# Nanobody design against a HemN C-terminal domain-containing protein

The target was a HemN C-terminal domain-containing protein from an Acidobacteriota bacterium.

Target sequence: MERGFMLEDTVRDSLLLTLAEYYENNPREFCRIPKGDLASALFRETVAELRNEGYVEEEVRGVIRFTERGYRAYRAGTPLCYFSEKLA

Starting nanobody, numbered sequentially: QVQLQESGGGLVQAGGSLRLSCAASGNTSIIYTMGWYRQAPGKERELVASISRTGRTRYADSVKGRFTISRDNAKNTVYLQMNSLKPEDTAVYYCAAVGVDPRDPPGLLLNPKLYWGQGTQVTVSS

Here is the predicted structure of the unmutated complex.
Amino acid sequence: MERGFMLEDTVRDSLLLTLAEYYENNPREFCRIPKGDLASALFRETVAELRNEGYVEEEVRGVIRFTERGYRAYRAGTPLCYFSEKLA
Amino acid sequence: QVQLQESGGGLVQAGGSLRLSCAASGNTSIIYTMGWYRQAPGKERELVASISRTGRTRYADSVKGRFTISRDNAKNTVYLQMNSLKPEDTAVYYCAAVGVDPRDPPGLLLNPKLYWGQGTQVTVSS
């Protein structure tokens, strides 16, 4: 059975890309997350981590958006191409 | 449909180095996280290293400080630099990728698909 860090990181990045699209269209608009995603413990843990980092705010469960600081940090730290920070 | 092709495996003496490459082809725009698993005979397959679309890396404890994962998004290729190799690193190394179609809002995170390469043998001799 896979110990799914790849799935965790995929969910995080997919969520970040979705939230960036919403923010770029209207920074005040909240993204309403589908109920199927809300049932996932992985998804809920991801949202909690982002909220604890101060990157997102959650109006009620499943209704979330980037904070301005979160969006700016995302754009500054995620160029159009990625890079590795860990070298041996 | 995503296809993954590994290269760079082989035989190397302990203490040596190898660099594995994995090129993705097909519908590569849906790829988020890429990484490497390995499986030695009689053992379960284990995650070795992964790199997310935004550059977050993870490593198994047994390879930290010796292996480095990197990614060239323009070429849809992930690399694993393996230094200070040990006989315990002997395994078949599999490239893996997780994909999600970002233009499918009803399936936003619920339908990640895991894709595998066919594997490349790494053998570290004493």

All structures and outcomes here are computed, and none has experimental confirmation.

## CDR2 and the target helix

Step 1 changed the binder's G to S at position 35, S to I at 52, L to F at 110 and L to K at 114. S52 had hydrogen-bonded to target D13, and L110 had rested on target G36 and D37. The set was a large predicted loss for binding, with no reliable pose. Isoleucine cannot make serine's side-chain hydrogen bond, which may have contributed.

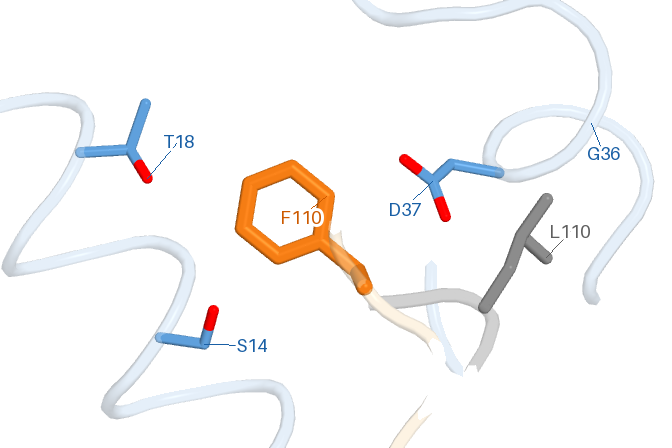
L to F at position 110, overlaid on the earlier pose near target G36 and D37, with the old side chain gray, the new orange and the target blue. These views use one predicted model apiece and draw its polar contacts as dashes; only those that persist from model to model count as bonds in the text.

Step 2 changed R to L at position 53, V to K at 100, P to R at 105 and P to G at 106. Only R53 had substantial contacts, with target D13 and L17. Our model suggested that these replacements enhanced recognition, and the variant became the current lead. L53 kept the backbone hydrogen bond to D13 and packed against target Y82, while binder Y37 gained hydrogen bonds to the target backbone. A nonpolar residue may suit position 53, though its effect was not isolated.

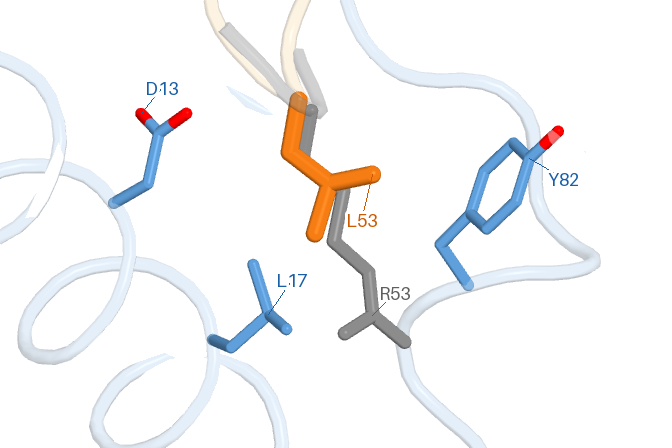
R to L at position 53, with target D13, L17 and Y82.

Step 3 changed Y to L at position 32, R to W at 56, R to T at 58 and L to Y at 109. Y32 had covered target T10, D13 and S14, R58 had formed a salt bridge with target D9, and L109 had touched target V11 and F43. The combination likely disfavored complex formation strongly. No dependable pose emerged, perhaps partly because threonine cannot supply that salt bridge.

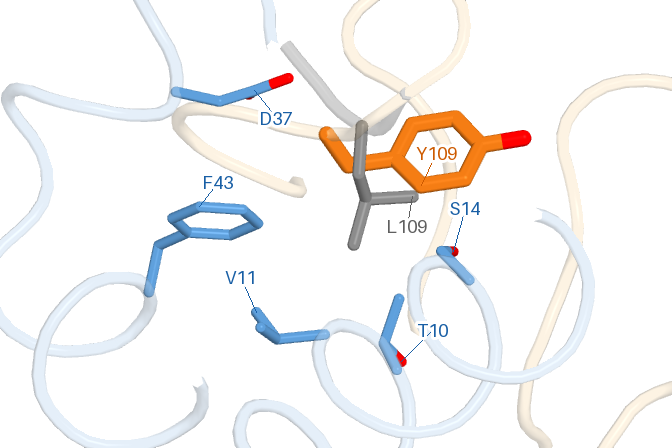
L to Y at position 109, with target T10, V11 and F43.

Step 4 changed S to Q at position 50, R to Y at 58, L to E at 110 and L to S at 114. R58 had paired with target D9, and L110 had lain against target D37. This was a large computed loss against the current lead, without a credible pose. Removing a positive charge near one aspartate and adding a negative charge near another were plausible causes.

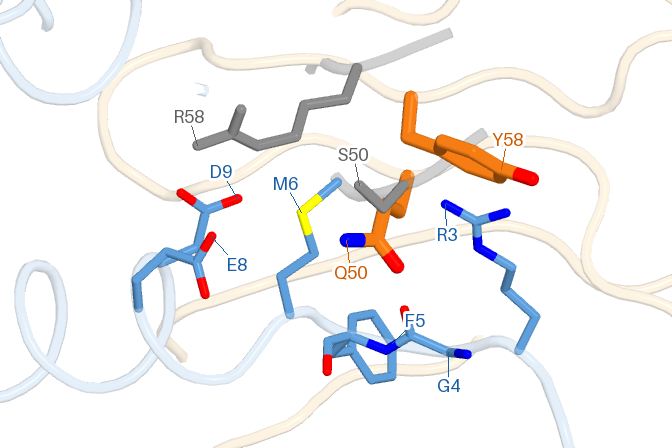
S to Q at position 50 and R to Y at 58, with target F5, M6 and D9.

## CDR3 and the surface around target D37

Step 5 changed T to G at position 28, G to P at 107, L to I at 108 and L to S at 110. L108 had packed against target T18, D37 and F43, with L110 also on D37. Our model suggested that the set hindered recognition. P107 met target P34, but I108 lost D37 and F43, and S110 only grazed D37, suggesting a looser fit.

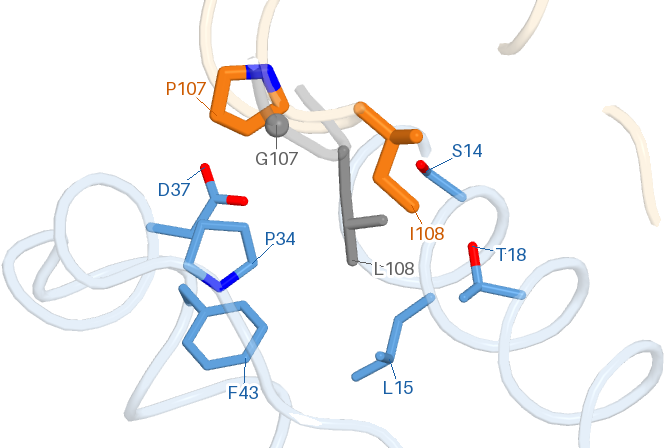
L to I at position 108 and G to P at 107, with target T18, P34 and F43.

Step 6 changed S to R at position 29, T to W at 33, A to V at 97 and L to T at 110. T33 had hydrogen-bonded to target M6 and T10, while L110 had bordered target D37. The replacements likely disfavored complex formation substantially. The binder shifted, W33 packed without those hydrogen bonds, and T110 lost contact. Tryptophan was probably too bulky so near the helix.

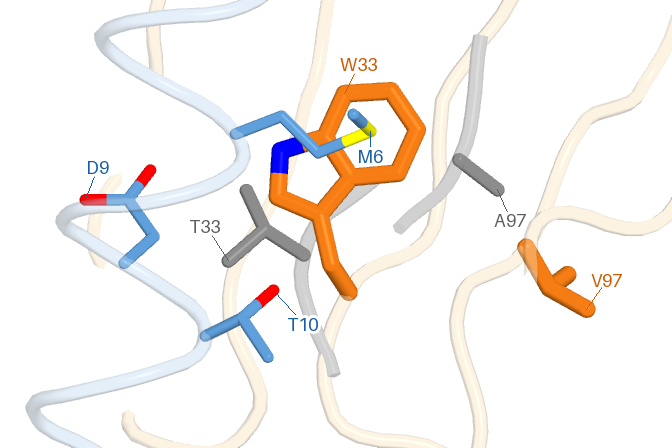
T to W at position 33 and A to V at 97, with target M6, D9 and T10.

Step 7 changed Y to F at position 32, T to S at 54, V to I at 98 and L to F at 108. The old residues had touched target S14, D13, M6 and F43, respectively, among others. The result was a predicted loss for binding. F108 reached further, to target L15, C31 and I33, and the other three largely kept their partners, but binder Y37 lost its hydrogen bonds. Wider contact at one site evidently did not ensure a better overall fit.

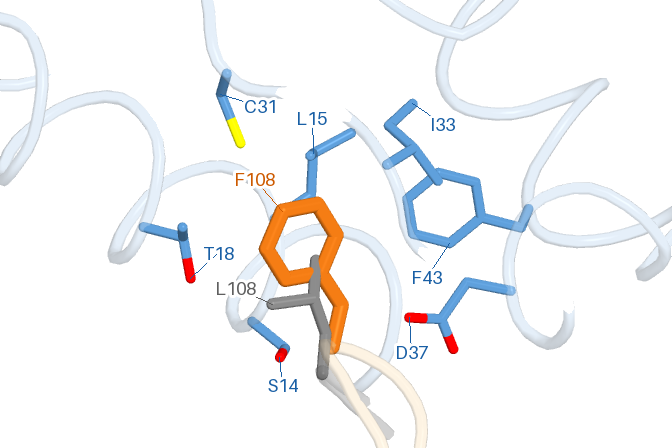
L to F at position 108, with target L15, C31, I33 and F43.

Step 8 changed S to F at position 29, G to P at both 106 and 107, and L to S at 110. The glycines had brushed target P34, and L110 had covered target G36 and D37. Our model suggested poorer recognition than with the current lead. S110 hydrogen-bonded to D37, but the pose moved and binder L108 and L109 lost some packing. Adjacent prolines may have constrained the loop unfavorably.

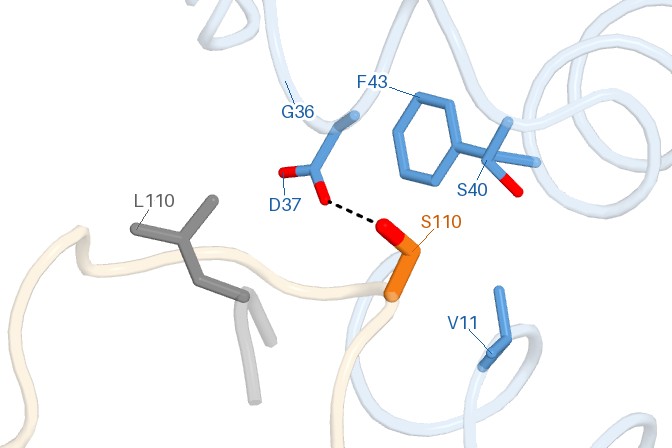
L to S at position 110, with the old binder overlaid on the new pose near target G36 and D37.

## CDR1 and the CDR3 leucines

Step 9 changed I to V at position 30, Y to K at 32, G to P at 107 and L to Y at 114. Y32 had lain across target T10, D13 and S14, and L114 against target R3. The set likely disfavored complex formation heavily, leaving the pose uncertain. Flexible lysine may have been a poor substitute for a flat ring.

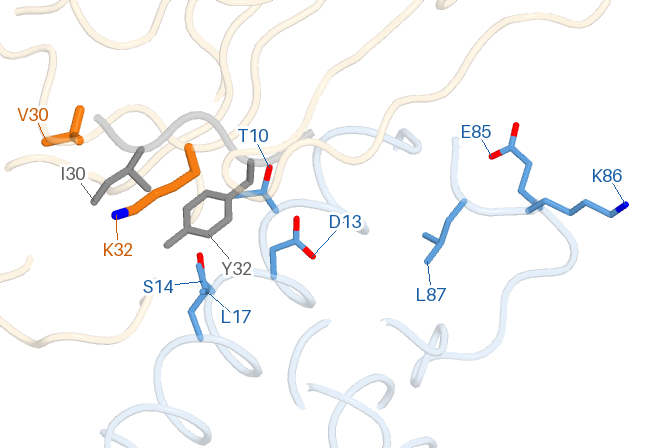
Y to K at position 32 and I to V at 30, with target D13, S14 and K86.

Step 10 changed S to F at position 29, Y to F at 32, P to R at 102 and G to P at 107. Of these, only Y32 had been firmly engaged, on the target helix. This was a modelled loss for binding. F32 kept the same partners and R102 reached target E85, but binder L109 left target V11 and F43. The proline at 107 may have disturbed that hydrophobic packing.

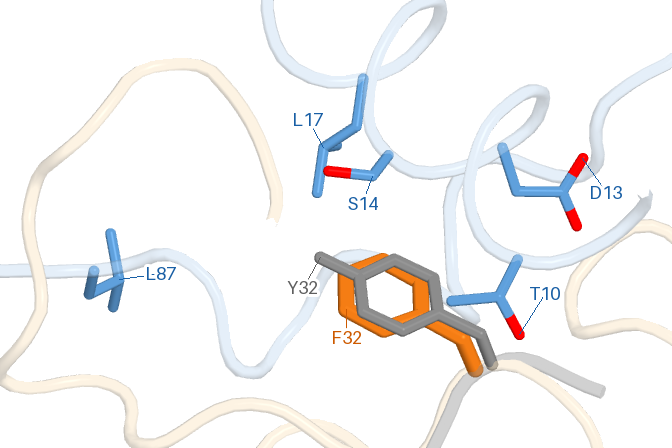
Y to F at position 32, with target T10, D13 and S14.

Step 11 changed I to A at position 30, R to Y at 58, L to R at 109 and L to F at 114. R58 had bridged to target D9, and L109 had sat against target V11 and F43. Our model suggested severely hindered recognition and gave no trustworthy pose. The salt bridge was removed again, and arginine probably suited the nonpolar site poorly.

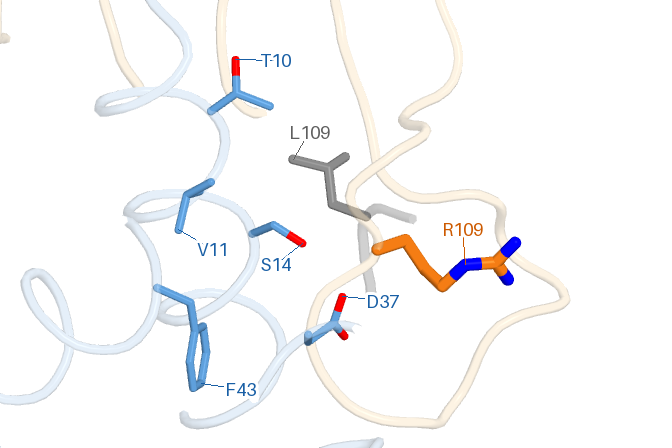
L to R at position 109, with target V11, D37 and F43.

Step 12 changed T to S at position 54, G to P at 107, L to I at 108 and L to S at 110. T54 had packed on and hydrogen-bonded to target D13, and both leucines had met target D37. Complex formation was likely much less favorable. The pose shifted, I108 touched only target S14, and S54 kept its hydrogen bonds but lost its packing. Since step 5 shared the CDR3 replacements and lost less, threonine's methyl group may have helped, although position 28 also differed.

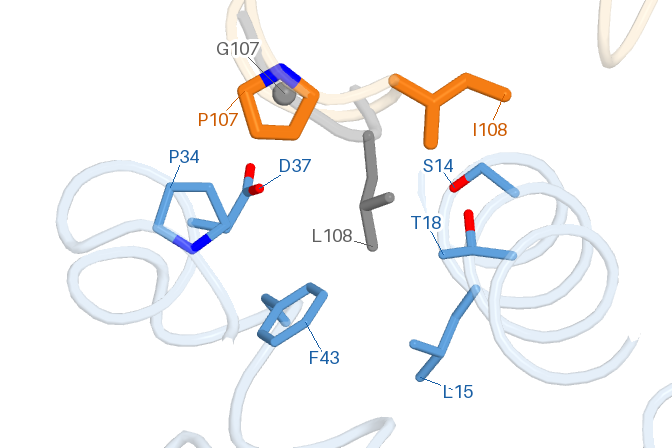
L to I at position 108 and G to P at 107, with target S14, P34 and D37.

## The helix face and its edges

Step 13 changed S to F at position 29, I to L at 30, R to Y at 56 and P to E at 112. R56 had sat near the like-charged target R12, and P112 on target L7. The set was a large predicted loss. The binder moved, Y56 met target Y82, and E112 made only glancing contacts. Any relief of repulsion was apparently outweighed, perhaps by placing a charge near L7.

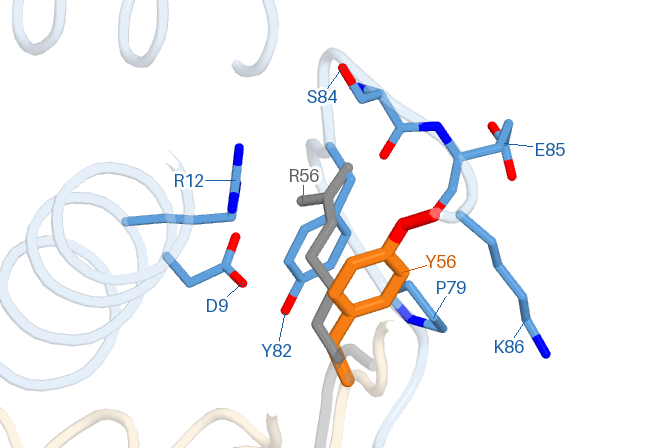
R to Y at position 56, with target R12 and Y82.

Step 14 changed I to Y at position 30, T to D at 33, S to G at 52 and L to I at 108. T33 and S52 had hydrogen-bonded to target T10 and D13, respectively, and L108 had touched target F43. Our model suggested greatly hindered recognition, with no convincing pose. Losing serine's hydroxyl and adding an acid beside an acidic helix could both have hurt.

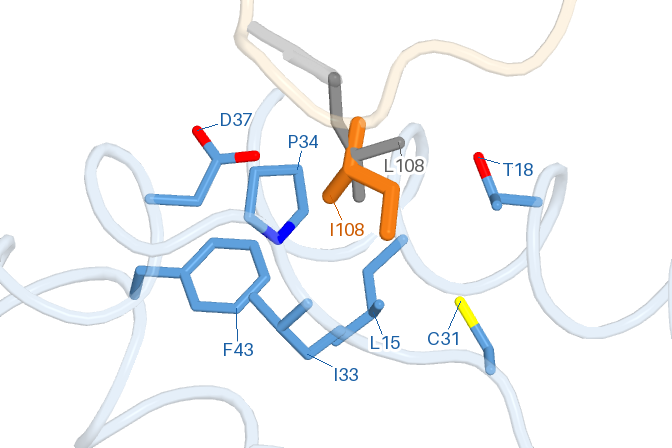
L to I at position 108, with target T18, D37 and F43.

Step 15 changed T to V at position 33, R to K at 58, R to L at 105 and L to F at 110. T33, R58 and L110 had engaged target T10, D9 and D37, respectively. The combination likely disfavored complex formation sharply, and no pose was reliable. Valine resembles threonine in shape but lacks its hydroxyl, which may have mattered.

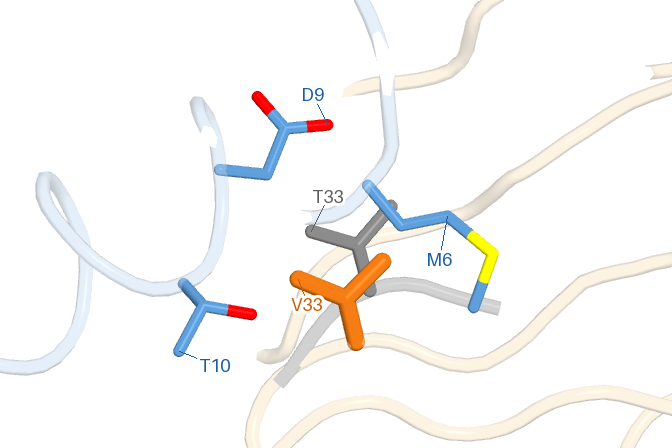
T to V at position 33, with target M6, D9 and T10.

Step 16 changed I to A at position 30, Y to S at 32, G to F at 35 and G to V at 106. Y32 had covered the target helix, and G35 had just reached target M6. This was another large computed loss, with the pose unresolved. Serine removed the ring, and phenylalanine may have crowded M6.

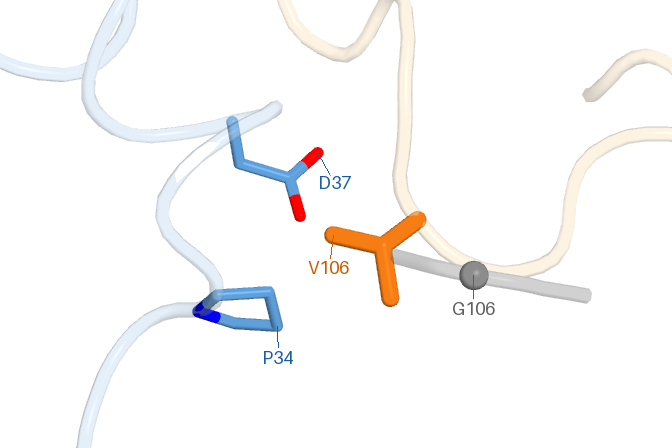
G to V at position 106, overlaid on the earlier pose near target P34 and D37.

## The target's N terminus

Step 17 changed L to I at position 53, V to I at 98, P to R at 102 and P to L at 112. L53 had touched target D13 and Y82, V98 target M6 and T10, and P112 target L7. Our model suggested enhanced recognition, making this the current lead. In a shifted pose, I53 met target L17, I98 added target M1 and L7, and L112 packed against T10. Broader nonpolar packing probably helped, but I98 and R102 had each appeared in a losing variant, so no single replacement earned the credit.

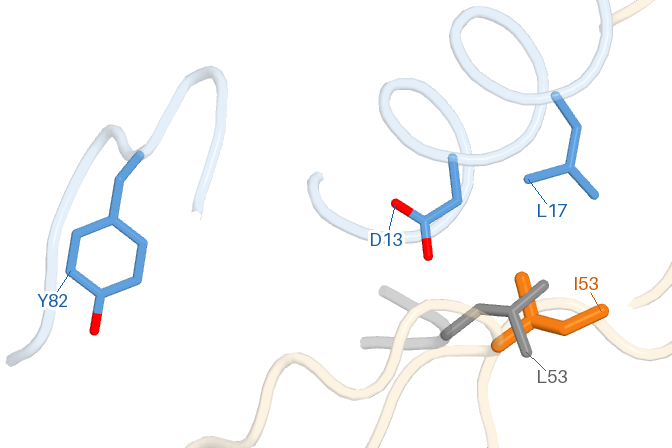
L to I at position 53, with target D13, L17 and Y82.

Step 18 changed Y to E at position 32, T to D at 54, I to G at 98 and L to Y at 112. Y32 and T54 had contacted target D13, while I98 and L112 had packed around target T10. The set likely disfavored complex formation strongly and yielded no dependable pose. The two acids probably repelled D13, and glycine removed the side chain covering target M6 and L7.

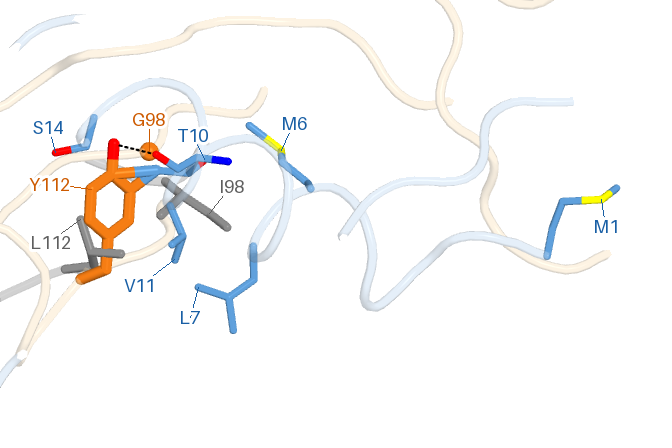
L to Y at position 112 and I to G at 98, with target M6, L7 and T10.

## The whole interface

The best design came from step 17 and also carried K100, R105 and G106 from step 2. Its predicted binding was far better than the starting design's, with a confidently modelled interface.

Final sequence: QVQLQESGGGLVQAGGSLRLSCAASGNTSIIYTMGWYRQAPGKERELVASISITGRTRYADSVKGRFTISRDNAKNTVYLQMNSLKPEDTAVYYCAAIGKDRRDRGGLLLNLKLYWGQGTQVTVSS

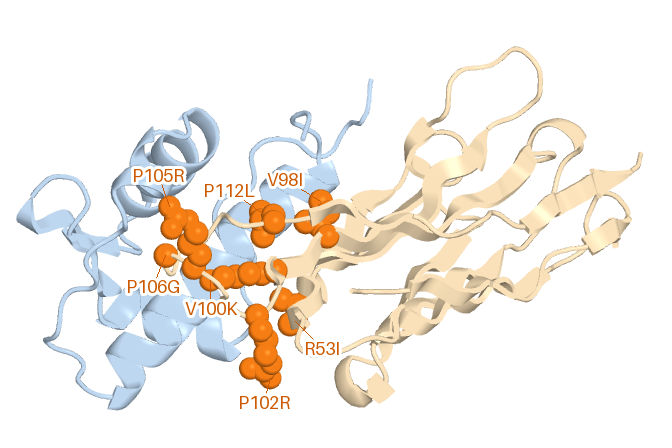
The final complex, with the target pale blue, the binder pale orange and side chains that differ from the start as orange spheres.

Because replacements came in groups, individual preferences remain inferences. The predictions favored small hydroxyl side chains at binder positions 33, 52 and 54 for hydrogen bonds to target T10 and D13, arginine at 58 opposite target D9, and tyrosine at 32 across the helix. They favored aliphatic residues at 53, 98 and 112, with binder Y37, L47 and I98 gathered around target M6, and leucines at 108 to 110 against the surface around target D37 and F43. They disfavored variants with acids near the target's aspartates, bulky residues at 33 or 35, proline at 107, or any tested replacement of those three leucines.